Side-chain replacements in a minibinder against an archaeal zinc ribbon protein

The target is a zinc ribbon domain-containing protein from a Candidatus Jordarchaeia archaeon.

Target sequence: MSELRWLGEFDDVDLSEEEFLDLIEEVISNLGFIVVKKDWEEGRILISQKLCYAHSVGSLTFKKDKKHVSITISYEITPYYQNGEINKEAFESEKAKIKDSWKNLCTMIHTLFSRGFTPIPRSKASFCPFCGMEIDWDSRFCKYCGEKLK

Starting binder sequence: GKISKEEAKRAIDIVKEFAAELYEEYLKSENKLDRGQNNIHKLFALVKHLRKETEGDKEVLKEQKEIMREVVKKMGNEELEKDLEDYLLGL

Predicted complex (target, then binder):
């Protein structure tokens, strides 16, 4: 399976490293990914997604120098064997869902950090779990991606 | 290409250390079947990730698979052992 790679660079991330990592883990978990292993010496988080017929394994690697952050995301998708067999049709369907999930992760990271992120009290703002855009806390639909929120 | 003995040892040791950490969490868990299944998935993900760093070295992969089998065998659950074998086919 071909590996996908996404690269983002952001110049105005006004967070401590701890705050940045906590936010990244929150985003990863809110989008339904499993945190497999954290390797902070390498600036890397290994993450995965498990469905019924397909798995994905990928990593988020970062370098943070004060407010400047570079982020690389890469992943691959593997069929899940059940009793030694692959259901090819189900695998192809779930592969598409997994690709969408990884795209949503990249989009949410881009949305959070490309706007010159500054600490804002979370009680005053909400983020769309589908596209990552900052939205009003009482939104019924995301005004950017259209997904139903409430 | 060809990886050094130090690189091979590191890739095996990373899996061994992680398996030990996951086993300790397994022993503390209230839902051992769910925890064991999650742990197998995490081990699979780590080994899959490391294949690039080891350039597909077959001996390293064989050792890593043995570590996975050993830790799952210690869990003493036939369902987990069966699940593991399905995961190993994906490596």

Every structure here is computed, and every gain, loss or tie is an estimate rather than a measurement.

Trial 1. We begin with L46V in binder helix 2, where Leu46 rests against the target's own Leu46. The variant comes out ahead in the prediction and becomes the template, the design we build on. Valine keeps that contact, so perhaps a shorter hydrophobic side chain simply fits more comfortably.

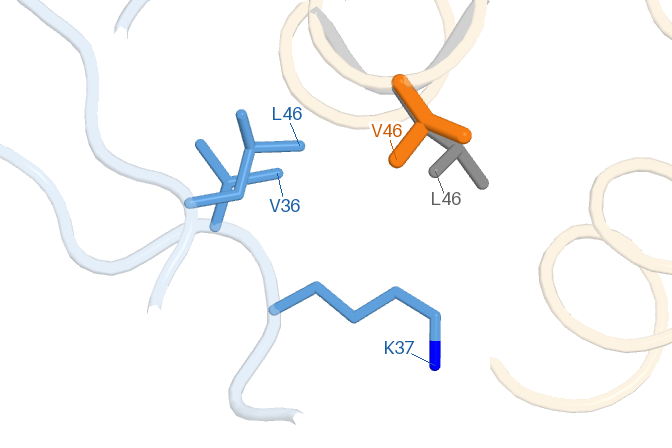
L46V beside target Val36, Lys37 and Leu46, with the old side chain gray, the new one orange and target residues blue. In every panel, a dashed line is a polar contact in that particular model; a bond that most other predictions lack is treated as absent in the text.

Trial 2. K82W replaces a helix 4 lysine that has no lasting target contact in the template. Predicted affinity is essentially unchanged, and the template stays. Tryptophan finds no steady partner either, which probably explains the tie, although binder Lys48 loses a hydrogen bond to target Thr78.

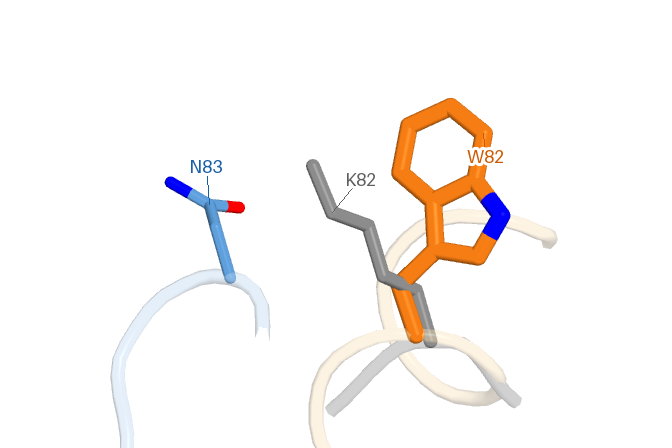
K82W near target Asn83.

Trial 3. Arg35, in helix 2, also lacks a steady partner on the target, and here we try R35M. The modelled interaction gets much weaker, with no reliable placement of the binder. The contacts do not explain this loss.

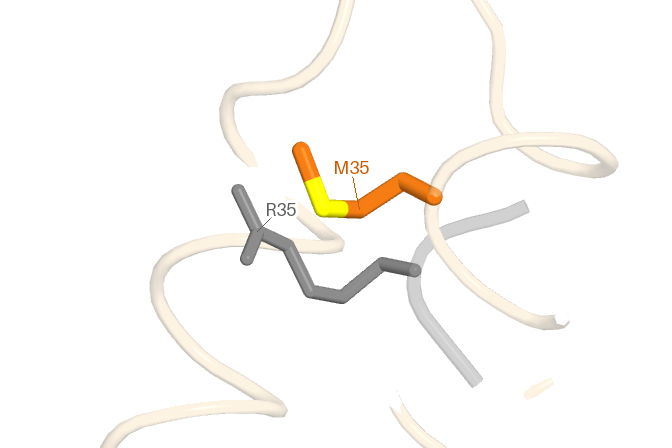
R35M, with no target residue close enough to draw.

Trial 4. K42F changes a helix 2 lysine that lies against target Val36. This is predicted to diminish binding sharply, and the binder's position becomes uncertain. A rigid ring may not fit where a flexible chain can lie along the target strand.

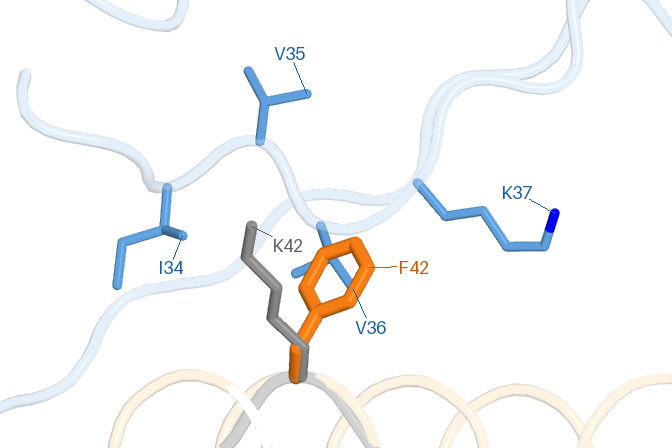
K42F laid onto the template's pose, beside target Ile34, Val35, Val36 and Lys37.

Trial 5. Now consider N38L, at a helix 2 asparagine with no regular target contact. Predicted affinity is higher, and we carry the replacement forward. Leucine reaches target Ile34, plausibly extending the hydrophobic interface enough to outweigh the loss of binder Lys48's hydrogen bond to target Thr78.

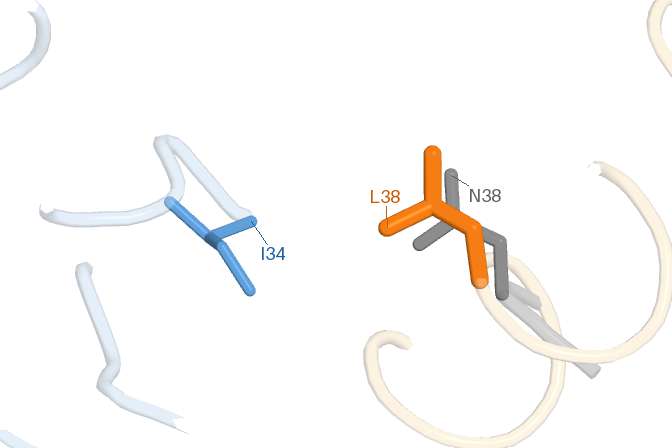
N38L beside target Ile34.

Trial 6. G90A adds a methyl group near the end of helix 4, where glycine just grazes target Thr78 and Tyr81. The variant falls far behind in the prediction. The binder shifts, alanine makes no stable contact, and binder Lys48 leaves target Val57 and Thr78. The original arrangement may have no room for a side chain here.

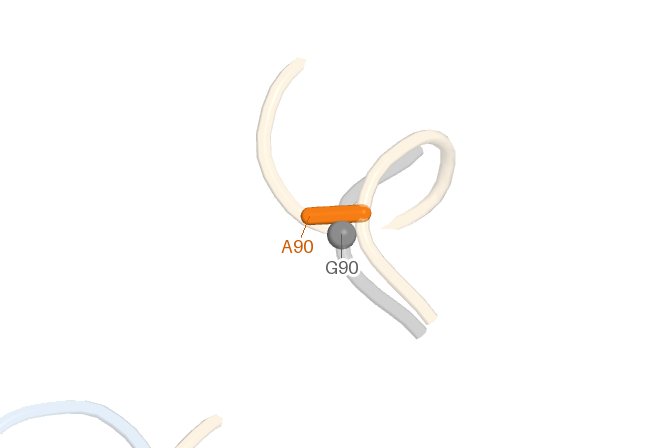
G90A with the old binder laid onto the new pose and no target residue close enough to draw.

Trial 7. Y87P+G90W pairs another replacement of that glycine with one at binder Tyr87, which hydrogen-bonds to target Lys50 and leans on His55 and Tyr80. Predicted affinity is far lower, and no convincing complex emerges. Proline could disrupt helix 4 and tryptophan could crowd the target, but we cannot separate their effects.

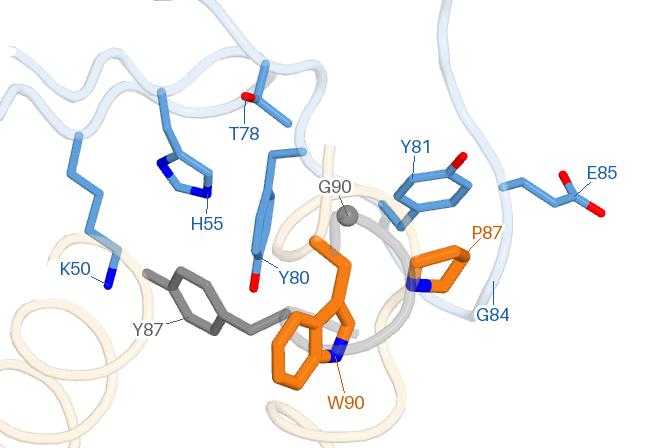
Y87P+G90W laid onto the template's pose, with target Lys50, His55, Thr78, Tyr80, Tyr81, Gly84 and Glu85.

Trial 8. A45V enlarges a helix 2 alanine sitting on target Val36 and Val57. The prediction is about level, so the template stands. Valine keeps both partners, while binder Val46 loses target Leu46 and binder Lys48 loses target Thr78. Those losses may offset any benefit from the extra bulk.

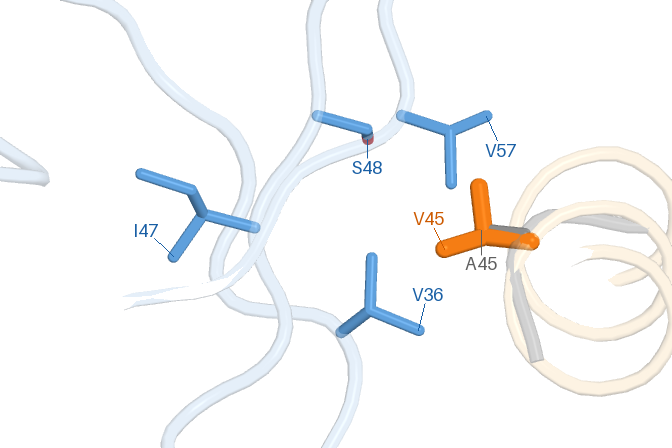
A45V among target Val36, Ile47, Ser48 and Val57.

Trial 9. In F44H+V46L, both sites lie on helix 2: Phe44 covers target His55, Val57 and Thr78, and Val46 meets target Lys37 and Leu46. The modelled interaction gets much weaker, leaving no dependable binding arrangement. The pair makes one hydrophobic contact more polar and undoes our earlier shortening, and either could contribute.

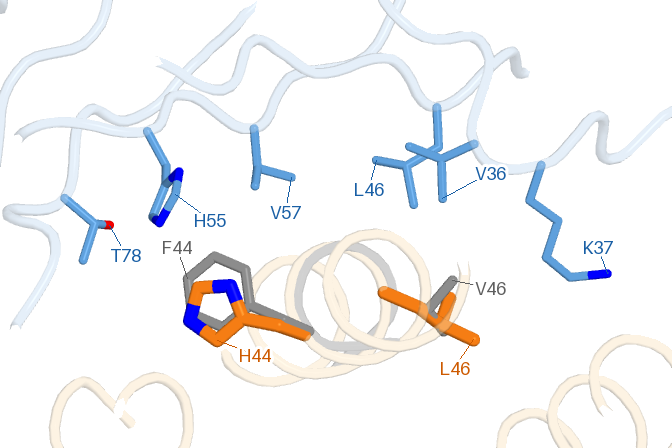
F44H+V46L laid onto the template's pose, with target Val36, Lys37, Leu46, His55, Val57 and Thr78.

Trial 10. H41R+D86S involves both contacting helices. Binder His41 hydrogen-bonds to target Ser48 and touches Lys50. Binder Asp86 lies along target Tyr80, Tyr81 and Gln82, hydrogen-bonding to the backbone of Asn83 and Gly84. The pair comes out far behind in the prediction, without a settled position. Arginine might be repelled by Lys50, or serine might be too short for the loop.

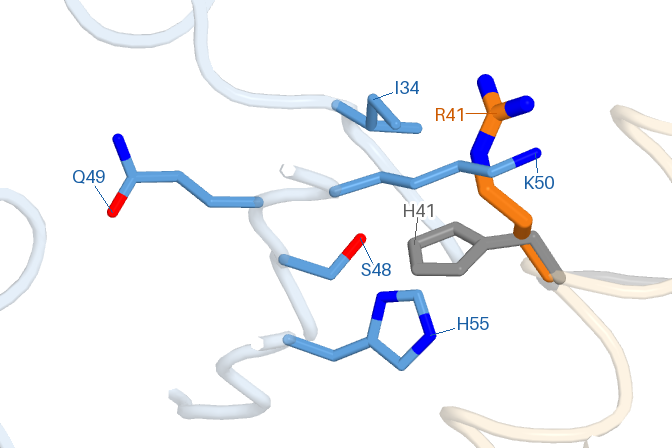
H41R laid onto the template's pose, with target Ile34, Ser48, Gln49, Lys50 and His55.

Trial 11. We move to helix 1 for F18W, where phenylalanine presses against target Val36 and Lys37. Predicted affinity is much lower, and the binder cannot be placed reliably. Both residues are aromatic, so tryptophan's larger ring system is the likely difficulty.

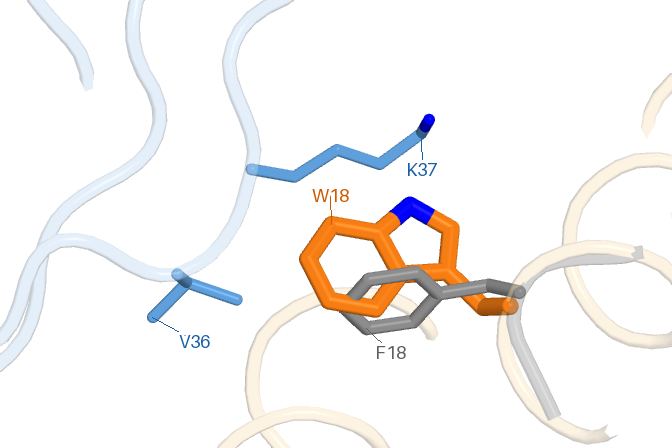
F18W laid onto the template's pose, beside target Val36 and Lys37.

Trial 12. E53Y replaces the helix 2 glutamate that forms a salt bridge with target Arg44. It is predicted to diminish binding greatly, with no trustworthy arrangement of the complex. Neutral tyrosine cannot supply that charge pairing, and its bulk may also interfere.

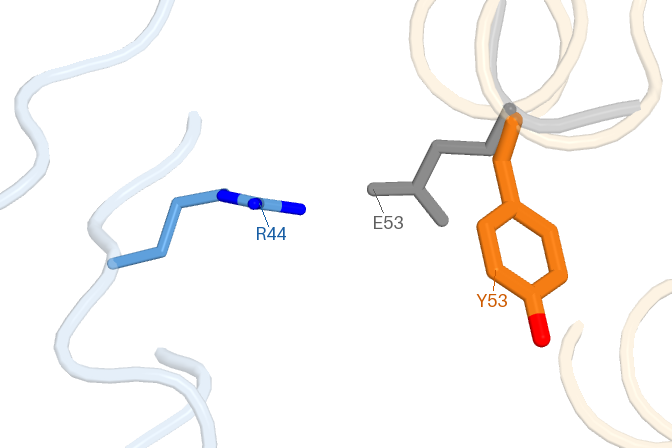
E53Y laid onto the template's pose, beside target Arg44.

Trial 13. A45V+D86N revisits the alanine on target Val36 and Val57, and the aspartate that holds the backbone of target Asn83 and Gly84. The modelled interaction gets stronger, and both replacements enter the template. Val45 adds target Ser48 to its partners, while Asn86 trades the backbone bonds for a hydrogen bond to target Tyr80 and still touches Tyr81. Binder Lys48 gains target Glu76, and binder Tyr87 hydrogen-bonds to target His55, though binder Phe44 loses His55 and binder Val46 loses Leu46. Since A45V alone was neutral, asparagine seems to matter, either by itself or together with valine.

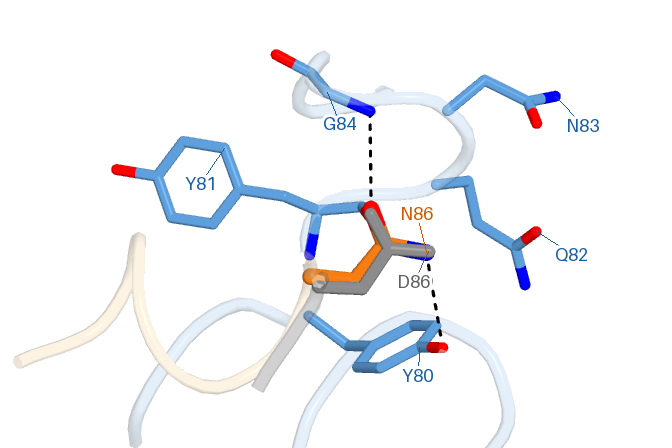
D86N beside target Tyr80, Tyr81, Gln82, Asn83 and Gly84.

Trial 14. D34A+H49Y changes binder Asp34, which has no steady target partner, and binder His49, which rests on target Arg44 and Leu46. This variant comes out behind in the prediction. Ala34 only brushes target Cys145. Tyr49 keeps the histidine's partners and hydrogen-bonds to Arg44, but binder Glu53 loses its salt bridge to that arginine. That exchange may be costly, although neither replacement is tested alone.

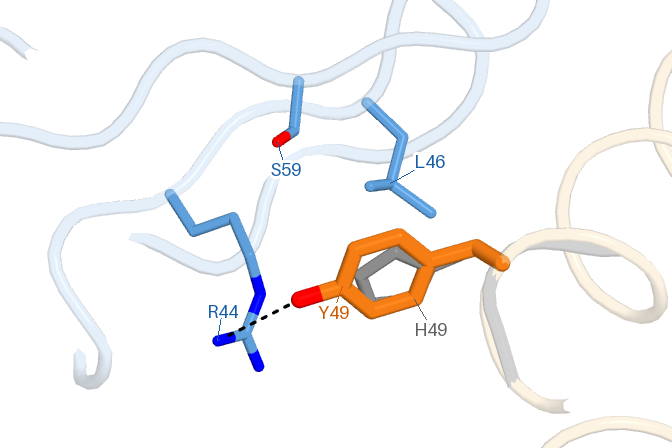
H49Y with the old binder laid onto the new pose, near target Arg44, Leu46 and Ser59.

Trial 15. Here F44H stands alone, replacing a ring that now lies on target Val57 and Thr78. Predicted affinity is lower. Histidine gives up both to hydrogen-bond with target His55, while binder Tyr87 loses its own bond to His55 and binder Val45 leaves target Ser48. Hydrophobic coverage appears more valuable here, which also fits trial 9.

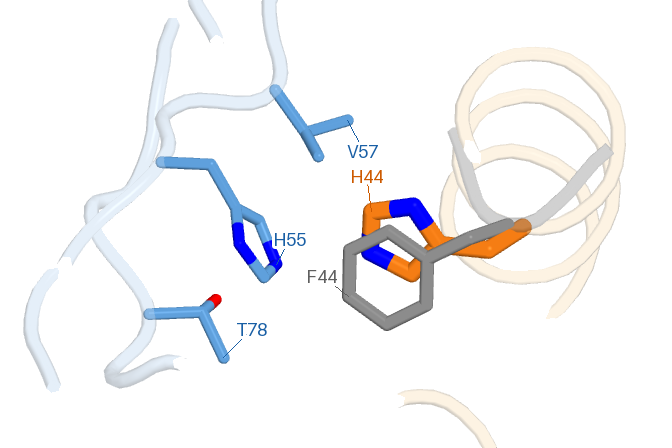
F44H among target His55, Val57 and Thr78.

Trial 16. K48R alters the helix 2 lysine that touches target Val57 and forms a salt bridge with Glu76. The modelled interaction is about as strong as before, and we keep lysine. Arginine preserves the bridge and moves from Val57 to Thr78, which binder Phe44 no longer touches. The retained positive charge probably accounts for the tie.

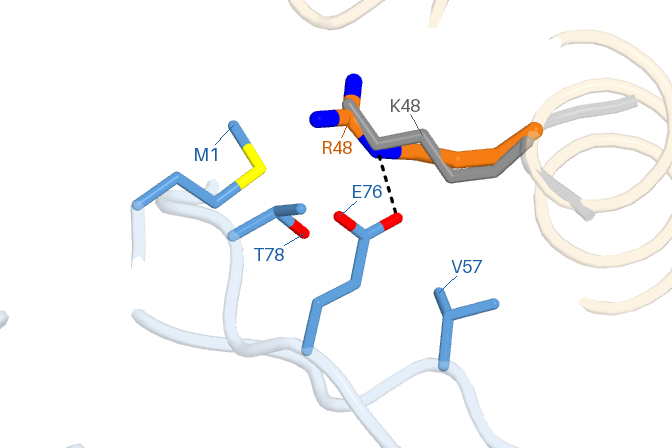
K48R with target Met1, Val57, Glu76 and Thr78.

The best design is therefore the template from trial 13. It carries N38L+A45V+L46V+D86N and comes out far ahead of the start in the prediction, with a confidently modelled interface.

Final binder sequence: GKISKEEAKRAIDIVKEFAAELYEEYLKSENKLDRGQLNIHKLFVVVKHLRKETEGDKEVLKEQKEIMREVVKKMGNEELEKDLENYLLGL

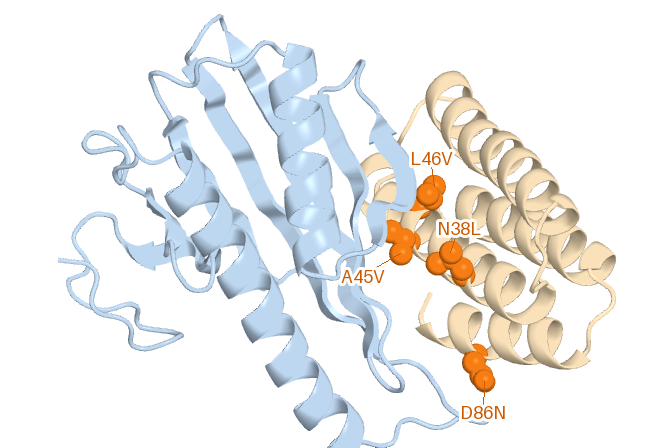
The final complex, with the target pale blue, the binder pale orange and side chains that differ from the start as orange spheres.

So what does this target want? Along its strands, the predictions favor hydrophobic side chains of carefully matched size: binder Leu38 on target Ile34, Phe18 on Val36 and Lys37, Phe44 on Val57 and Thr78, Val46 on Lys37, and Val45, in company with Asn86, on Val36 and Val57.

Around these, they favor complementary charges, with binder Glu53 facing target Arg44 and lysine or arginine at binder position 48 facing Glu76. The best model also retains binder Lys42 on target Val36, His41 bonded to Ser48, and His49 on Arg44 and Leu46, though both histidines are replaced only in paired trials. On helix 4, binder Asp83 and Asn86 hydrogen-bond to target Tyr80, Tyr87 bonds to His55, and Leu89 rests on Tyr81.

The predictions argue against added bulk at binder positions 18, 42 and 90, histidine at 44, and sacrificing the salt bridge to target Arg44. They also favor keeping binder Arg35, a reminder that a residue without steady target contacts is not necessarily free to change.